The starting design is a 69-residue minibinder that rests its second and third helices against loops of its target, Biotrophy-associated secreted protein 2.

Target sequence: MVRVSTFAAILAMALSVTANVTPNDAGAKNVGTGNGQQFITGGCVNGTDCQSRCCAGNGENKGVCSNEVAANQNGKTGCGFEDPNKAQTVKEAKEQVKKQGF

Starting design: MIKQYKKRFKNIMKQMKKAGSSKSSIKTIAKDFKFVVKEAKKEKSPKKAASVLEPFLMEAQNLVDIENQ

This is the structural model for those sequences.
Amino acid sequence: MVRVSTFAAILAMALSVTANVTPNDAGAKNVGTGNGQQFITGGCVNGTDCQSRCCAGNGENKGVCSNEVAANQNGKTGCGFEDPNKAQTVKEAKEQVKKQGF
Amino acid sequence: MIKQYKKRFKNIMKQMKKAGSSKSSIKTIAKDFKFVVKEAKKEKSPKKAASVLEPFLMEAQNLVDIENQ
Repeated sequence: MVRVSTFAAILAMALSVTANVTPNDAGAKNVGTGNGQQFITGGCVNGTDCQSRCCAGNGENKGVCSNEVAANQNGKTGCGFEDPNKAQTVKEAKEQVKKQGF
Repeated sequence: MIKQYKKRFKNIMKQMKKAGSSKSSIKTIAKDFKFVVKEAKKEKSPKKAASVLEPFLMEAQNLVDIENQ
């Protein structure tokens, strides 16, 4: 099978191939705080968590803080993500903090 | 091992400056890296430290790659 990289941008738009970025565990304590302290790759429930103000969905109903310029890359769906299940997401983040001590 | 990640990040910052990234973006990313390093130092194993540092550096490199397009 020969891959033609010349048209990779067109195929990526057509296929929506995602690399599934996951929230960085080091950011668990900053999820859902609304205080703008979350670093890029850290989890978020919306942009108020992020220092960048950009919470990007990862295609699996989880948010990661992102730089605005890169917010549509690696399976991210652009800024403005609102976690549909914020209470559960915060609960899971708190459990991560207990487990790993972040 | 943290030293290797710091060297890799310094190179990414150089690339961001050369690509014309805004001073605000550079400052924000540098502040974020400092935080991620602090959290990574809490890990006792190199594998766990890498599990928090590697995703951050990959995303920072992705930003550079986009700005070089």

All structures and binding effects here are computed rather than measured. On binder helix 2, D32 hydrogen-bonds to the backbone of target I40, F35 and V36 lean on target F39, and E39 forms a salt bridge with target K29. On helix 3, F56 covers target I40, E59 pairs with target K76, and L63 and I66 lie along the target loop around V69. This design is the initial running best, and each new design is built from the running best and compared with it.

In which direction does N62F push binding? Nowhere; predicted binding stays about level. On helix 3, N62 only grazes target A70, Q73 and N74. The phenylalanine settles against target N74, but this added contact brings no evident benefit.

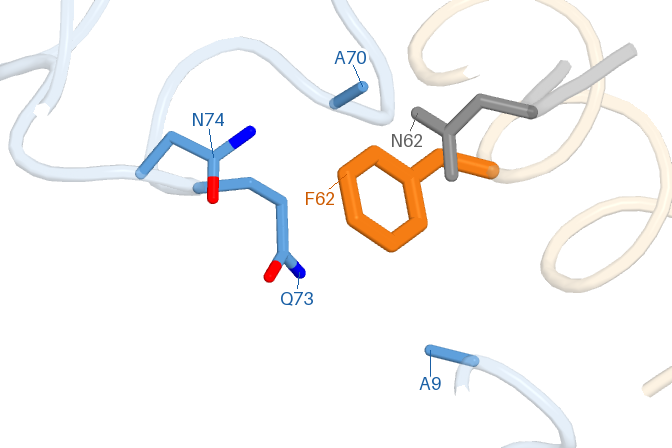
N62F near target A70, Q73 and N74, with the old side chain gray, the new one orange and target residues blue. Each close-up shows one of several predicted models, with close polar atoms joined by dashes; the text goes by what most predictions agree on, which may be fewer bonds.

Should we worry that E39L+N62F might harm binding? Yes, binding is predicted to worsen. Leucine cannot keep E39's salt bridge to target K29, and the design has no reliable placement from which to read new contacts. Since N62F alone is neutral, E39L appears costly in this pairing.

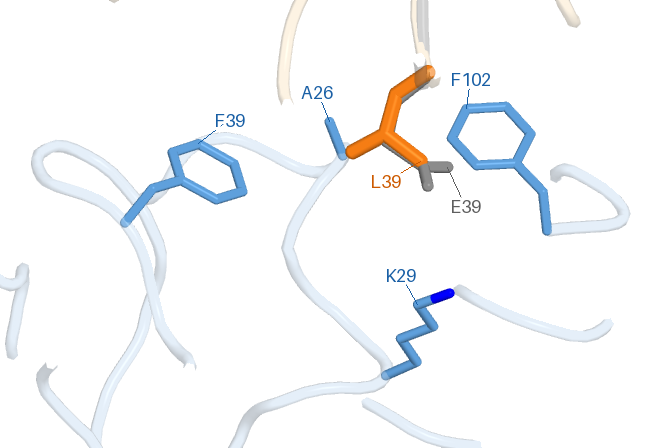
E39L with target A26, K29, F39 and F102.

Weaker or stronger: the binder with K31Q+V52H? Neither, by prediction. Q31 hydrogen-bonds to target Q51, where the lysine simply rested. On helix 3, H52 keeps valine's contacts with target N24 and A26, adds another hydrogen bond to N24 and reaches target D25. Binder K42 also meets target F102, yet the extra contacts yield no clear gain.

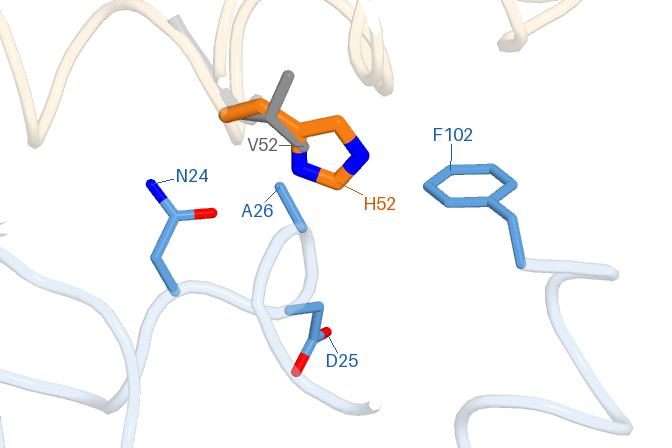
V52H with target N24, D25, A26 and F102.

Is it true that D32L+N62Q leaves binding unaffected? No, predicted binding drops sharply. D32 lies against target F39 and bonds to the backbone of target I40, which a leucine side chain cannot do. That loss is a plausible cause, though no dependable pose emerges and N62Q may contribute.

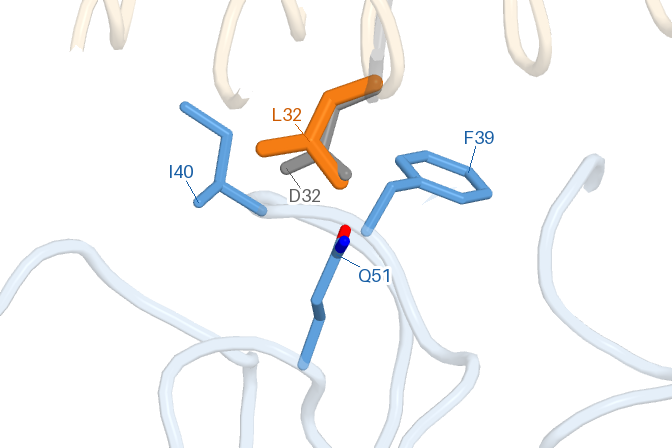
D32L laid onto the earlier design's pose, with target F39, I40 and Q51.

In what direction, if any, does E39F+F56S move binding? Downward, in the model. The pair removes both the charge facing target K29 and the ring covering target I40. Either could matter, and the new arrangement is too uncertain to say more.

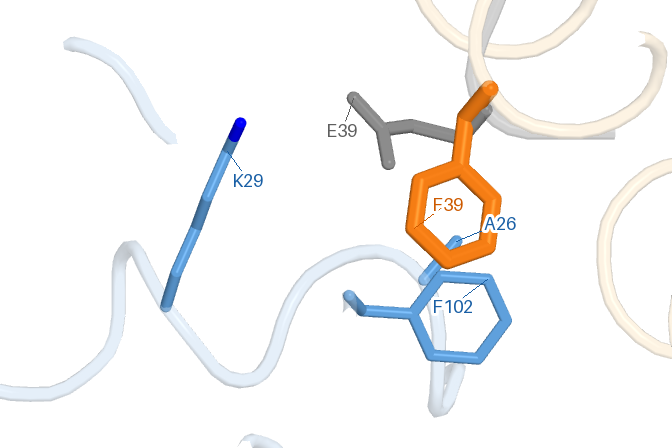
E39F laid onto the earlier design's pose, with target A26, K29 and F102.

Does F56D improve recognition of the target? No, recognition is predicted to worsen. The complex cannot be placed with confidence, but a small charged group is probably a poor substitute for a ring against hydrophobic target I40. The decline with serine at this position fits that reading.

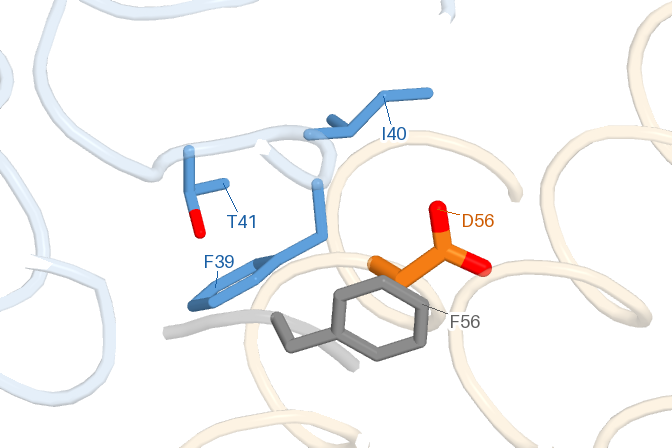
F56D with target F39, I40 and T41.

Which way does S24R+E39L push binding? Strongly upward in the prediction, and this becomes the running best. On helix 2, S24 has no lasting partner, whereas R24 forms a salt bridge with target E68. L39 gives up the bridge to target K29 but nestles against target F39 as well as A26 and F102. Binder S25 gains a hydrogen bond to target N67, binder T28 and D32 gain bonds to target Q51, and binder F35 leaves target K29. Because E39L fares poorly beside N62F, the benefit may come from R24 or from the combination.

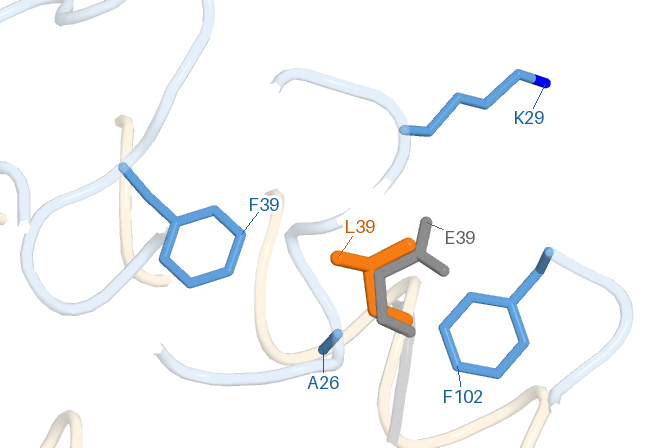
E39L with target A26, K29, F39 and F102.

Is there reason to fear that K31R+E67V damages binding? Yes, predicted binding is far weaker. K31 hydrogen-bonds to target Q51 and binder E67 skims target V69, while neither replacement holds a contact. The binder shifts, gaining contacts with target D25, Q100 and F102 but losing those of S25 with target N67 and T28 with target Q51. Loosening this stretch of helix 2 may explain the loss.

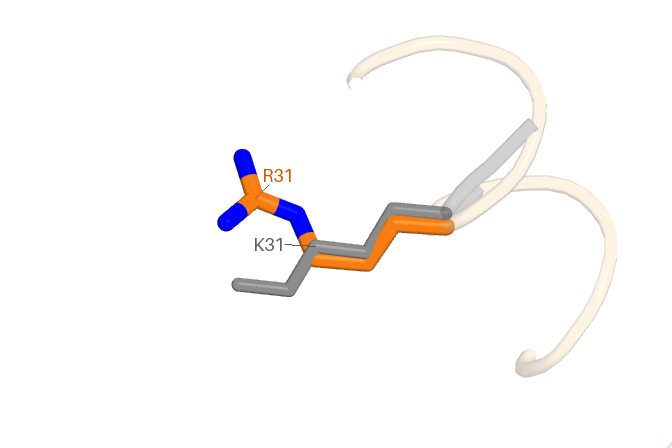
K31R with the old binder laid onto the new pose and no target residue near enough to draw.

Is the binder with S25T+V52Q weaker or stronger? Much weaker, as modelled. T25 loses serine's hydrogen bond to target N67. Q52 keeps valine's contacts and adds target F102, but binder T28 loses its backbone bond to target Q51, and binder L39 parts from target F39. The larger side chains may disturb a close fit.

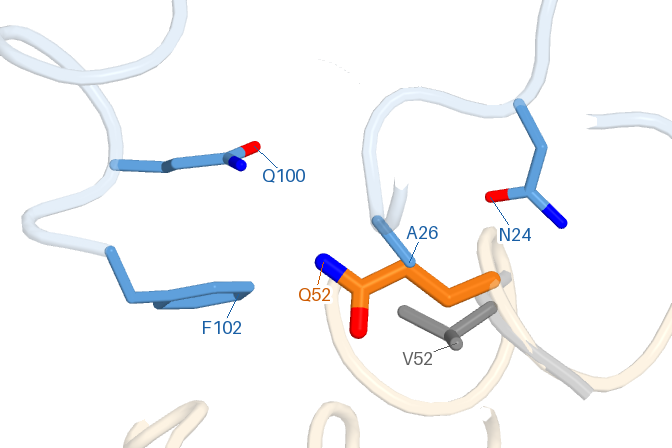
V52Q with target N24, A26, Q100 and F102.

Would L63I leave binding unaffected? Yes, predicted binding is essentially unchanged, so the running best keeps leucine. L63 touches target N67 and V69, and isoleucine retains only N67. Binder E67 picks up target V69 while binder I29 loses target I40, changes that may cancel.

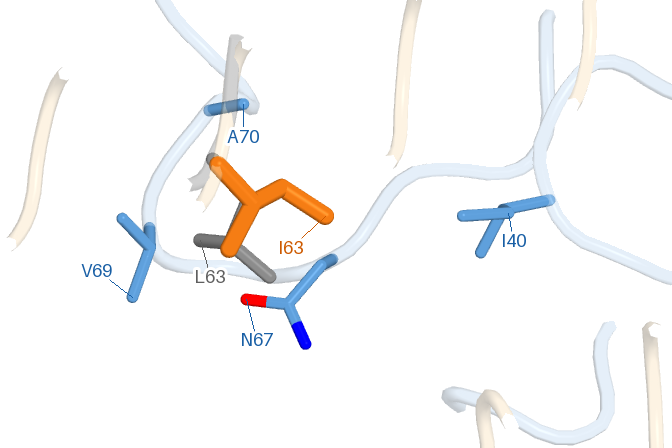
L63I with target I40, N67, V69 and A70.

Where, if anywhere, does L63M+I66Y move binding? Far downward, by computation. M63 keeps target N67 and trades V69 for I40 and A70. Y66 meets the same target V69, A70 and Q73 as isoleucine, and binder E67 gains target V69. These contacts do not explain the drop.

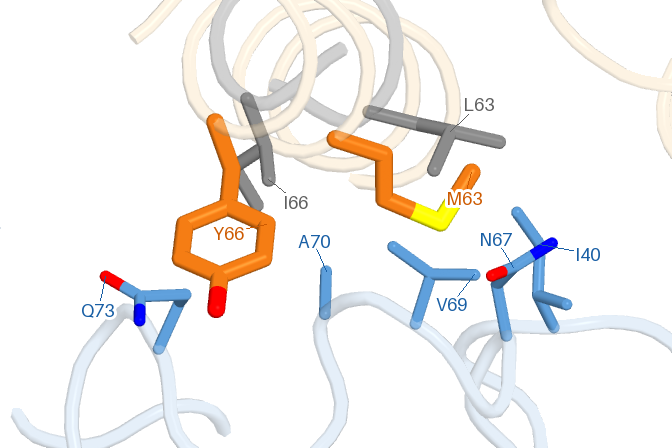
L63M+I66Y with target I40, N67, V69, A70 and Q73.

Does P55V confer better recognition? No, predicted recognition is much worse. P55, in helix 3, only brushes target N24 and T41, while valine presses on T41. Proline restricts the backbone and can bend a helix, so it may supply a shape that this interface needs.

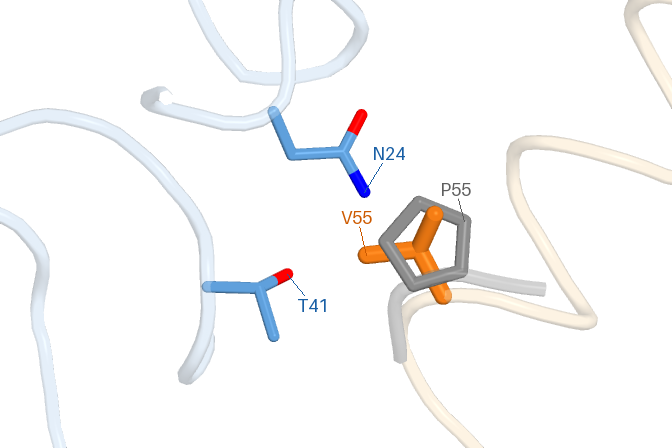
P55V with target N24 and T41.

In which direction does K42L+E59Q push binding? Downward, the prediction says. L42 loses lysine's contact with target F102. Neutral Q59 stays on target I40 but exchanges target T41 and the K76 salt bridge for a hydrogen bond to target N67, with the binder sitting differently. The lost charge pair may matter, though neither mutation is tested alone.

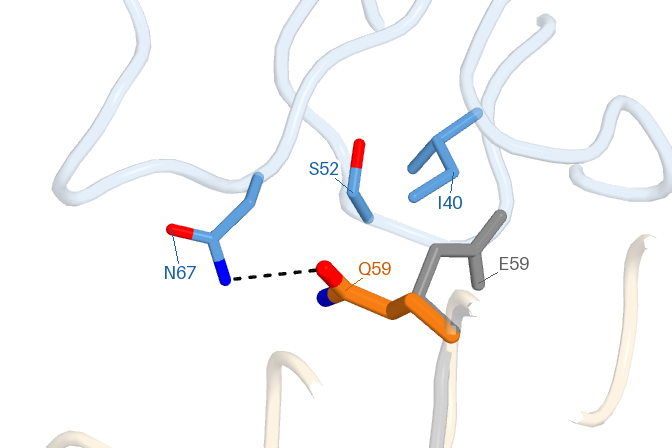
E59Q with the old binder laid onto the new pose, beside target I40, S52 and N67.

Should we be concerned that D32Y+E59Y might wreck binding? Yes, binding is expected to worsen greatly. Bulky rings replace the acids that engage the target's I40 backbone, Q51 and K76, and no trustworthy pose results. As with the earlier replacements at these positions, losing polar anchors is a likely reason.

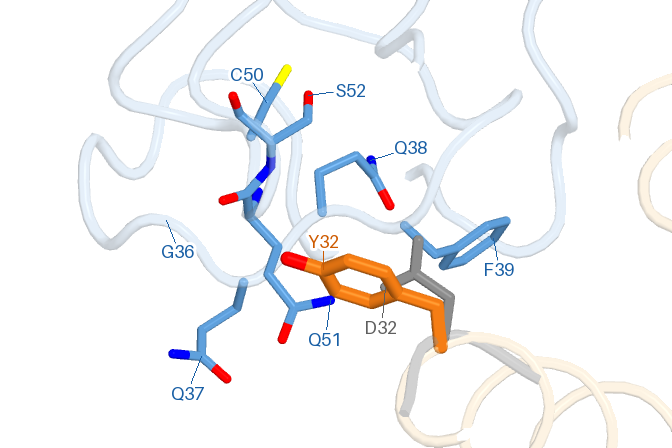
D32Y laid onto the earlier design's pose, with target residues including Q38, F39, Q51 and S52.

Weaker or stronger: the design with S51L+N62Q? Far weaker, in the model. On helix 3, S51 lightly touches target N24, and leucine finds no stable partner. Q62 rests on target Q73, which asparagine only grazed. Such small contact changes leave the large decline unexplained.

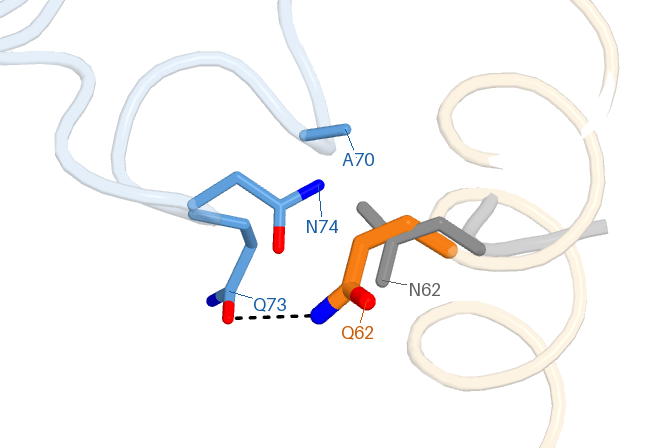
N62Q with target A70, Q73 and N74.

Is it true that T28I+E43A makes no difference to binding? No, predicted binding rises, and both mutations join the running best. I28 keeps threonine's packing and backbone hydrogen bond with target Q51, while A43, in a binder loop, gives up glutamate's contact with target F102. Isoleucine may fit Q51 more snugly, or shedding the charge may help; the contacts do not settle it.

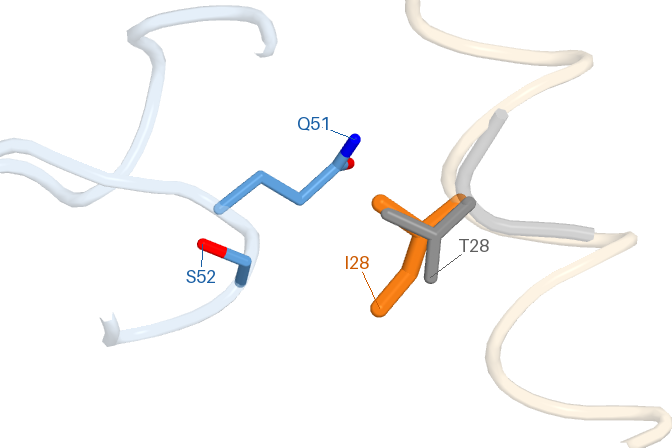
T28I with target Q51 and S52.

In what direction, if any, does L63I move binding on this running best? Upward, by prediction, and it is carried forward. Again I63 keeps target N67 and cedes target V69 to binder E67. This time binder I29 does not lose target I40, which may be why a previously neutral mutation now helps.

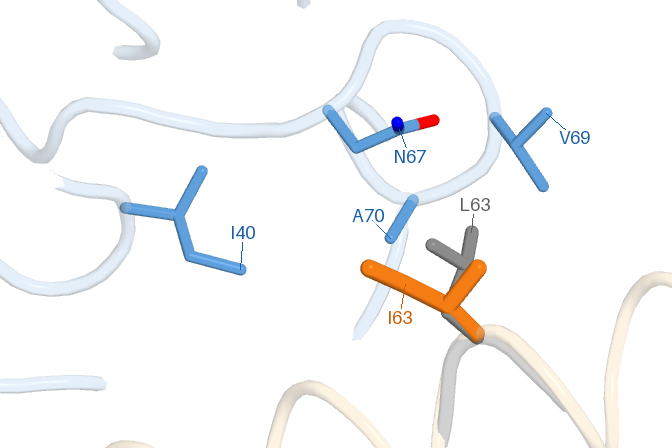
L63I with target I40, N67, V69 and A70.

Does I29Q+I63F improve recognition of the target? No, computed recognition falls steeply. Polar Q29 scarcely reaches target I40, against which isoleucine sat. F63 spans target N67 and V69, but binder S25 loses its bond to N67 and binder E67 its contact with V69. Poorer hydrophobic cover and crowding by the ring could both contribute.

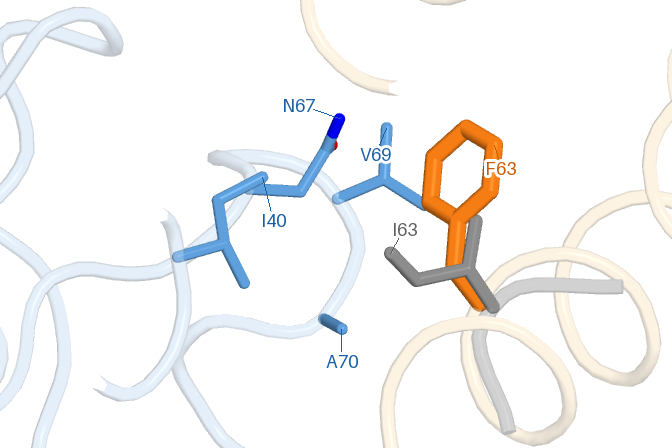
I63F with target I40, N67, V69 and A70.

The best design overall carries S24R+T28I+E39L+E43A+L63I. It is predicted to bind far better than the start, with a confidently modelled interface in which R24 hydrogen-bonds to the backbone of target S52 instead of pairing with target E68.

Final design: MIKQYKKRFKNIMKQMKKAGSSKRSIKIIAKDFKFVVKLAKKAKSPKKAASVLEPFLMEAQNIVDIENQ

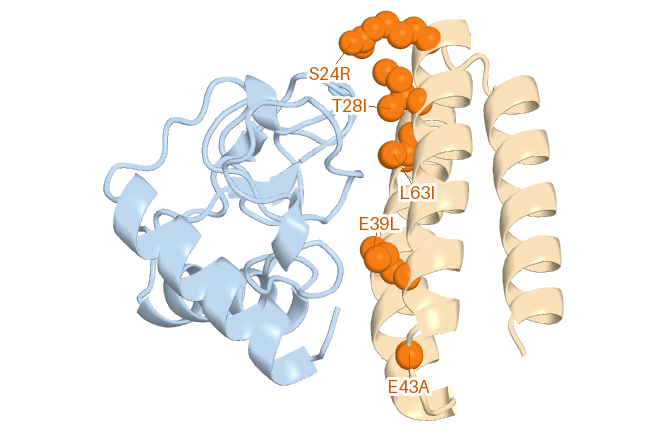
The whole final complex, with the target pale blue, the binder pale orange and side chains that differ from the start as orange spheres.

The predictions favor a binder that covers the target's F39 and I40 with hydrophobic side chains, here I29, V36, L39 and F56, although L39 succeeds only in designs that also have R24. Around that patch they favor polar anchors: D32 for the target's I40 backbone and Q51, K31 for target Q51, S25 for target N67 and E59 for target K76. Isoleucines at binder positions 28, 63 and 66 suit target Q51 and the loop from N67 to Q73, and proline is preferred to valine at 55.

They argue against a small polar residue at binder position 56. On the less direct evidence of paired mutations, they also discourage removing the acids at 32 and 59, making 29 polar, or enlarging 25, 31, 63 and 66. Extra contacts alone do not reliably improve predicted binding, and a mutation's value can depend on the residues that accompany it.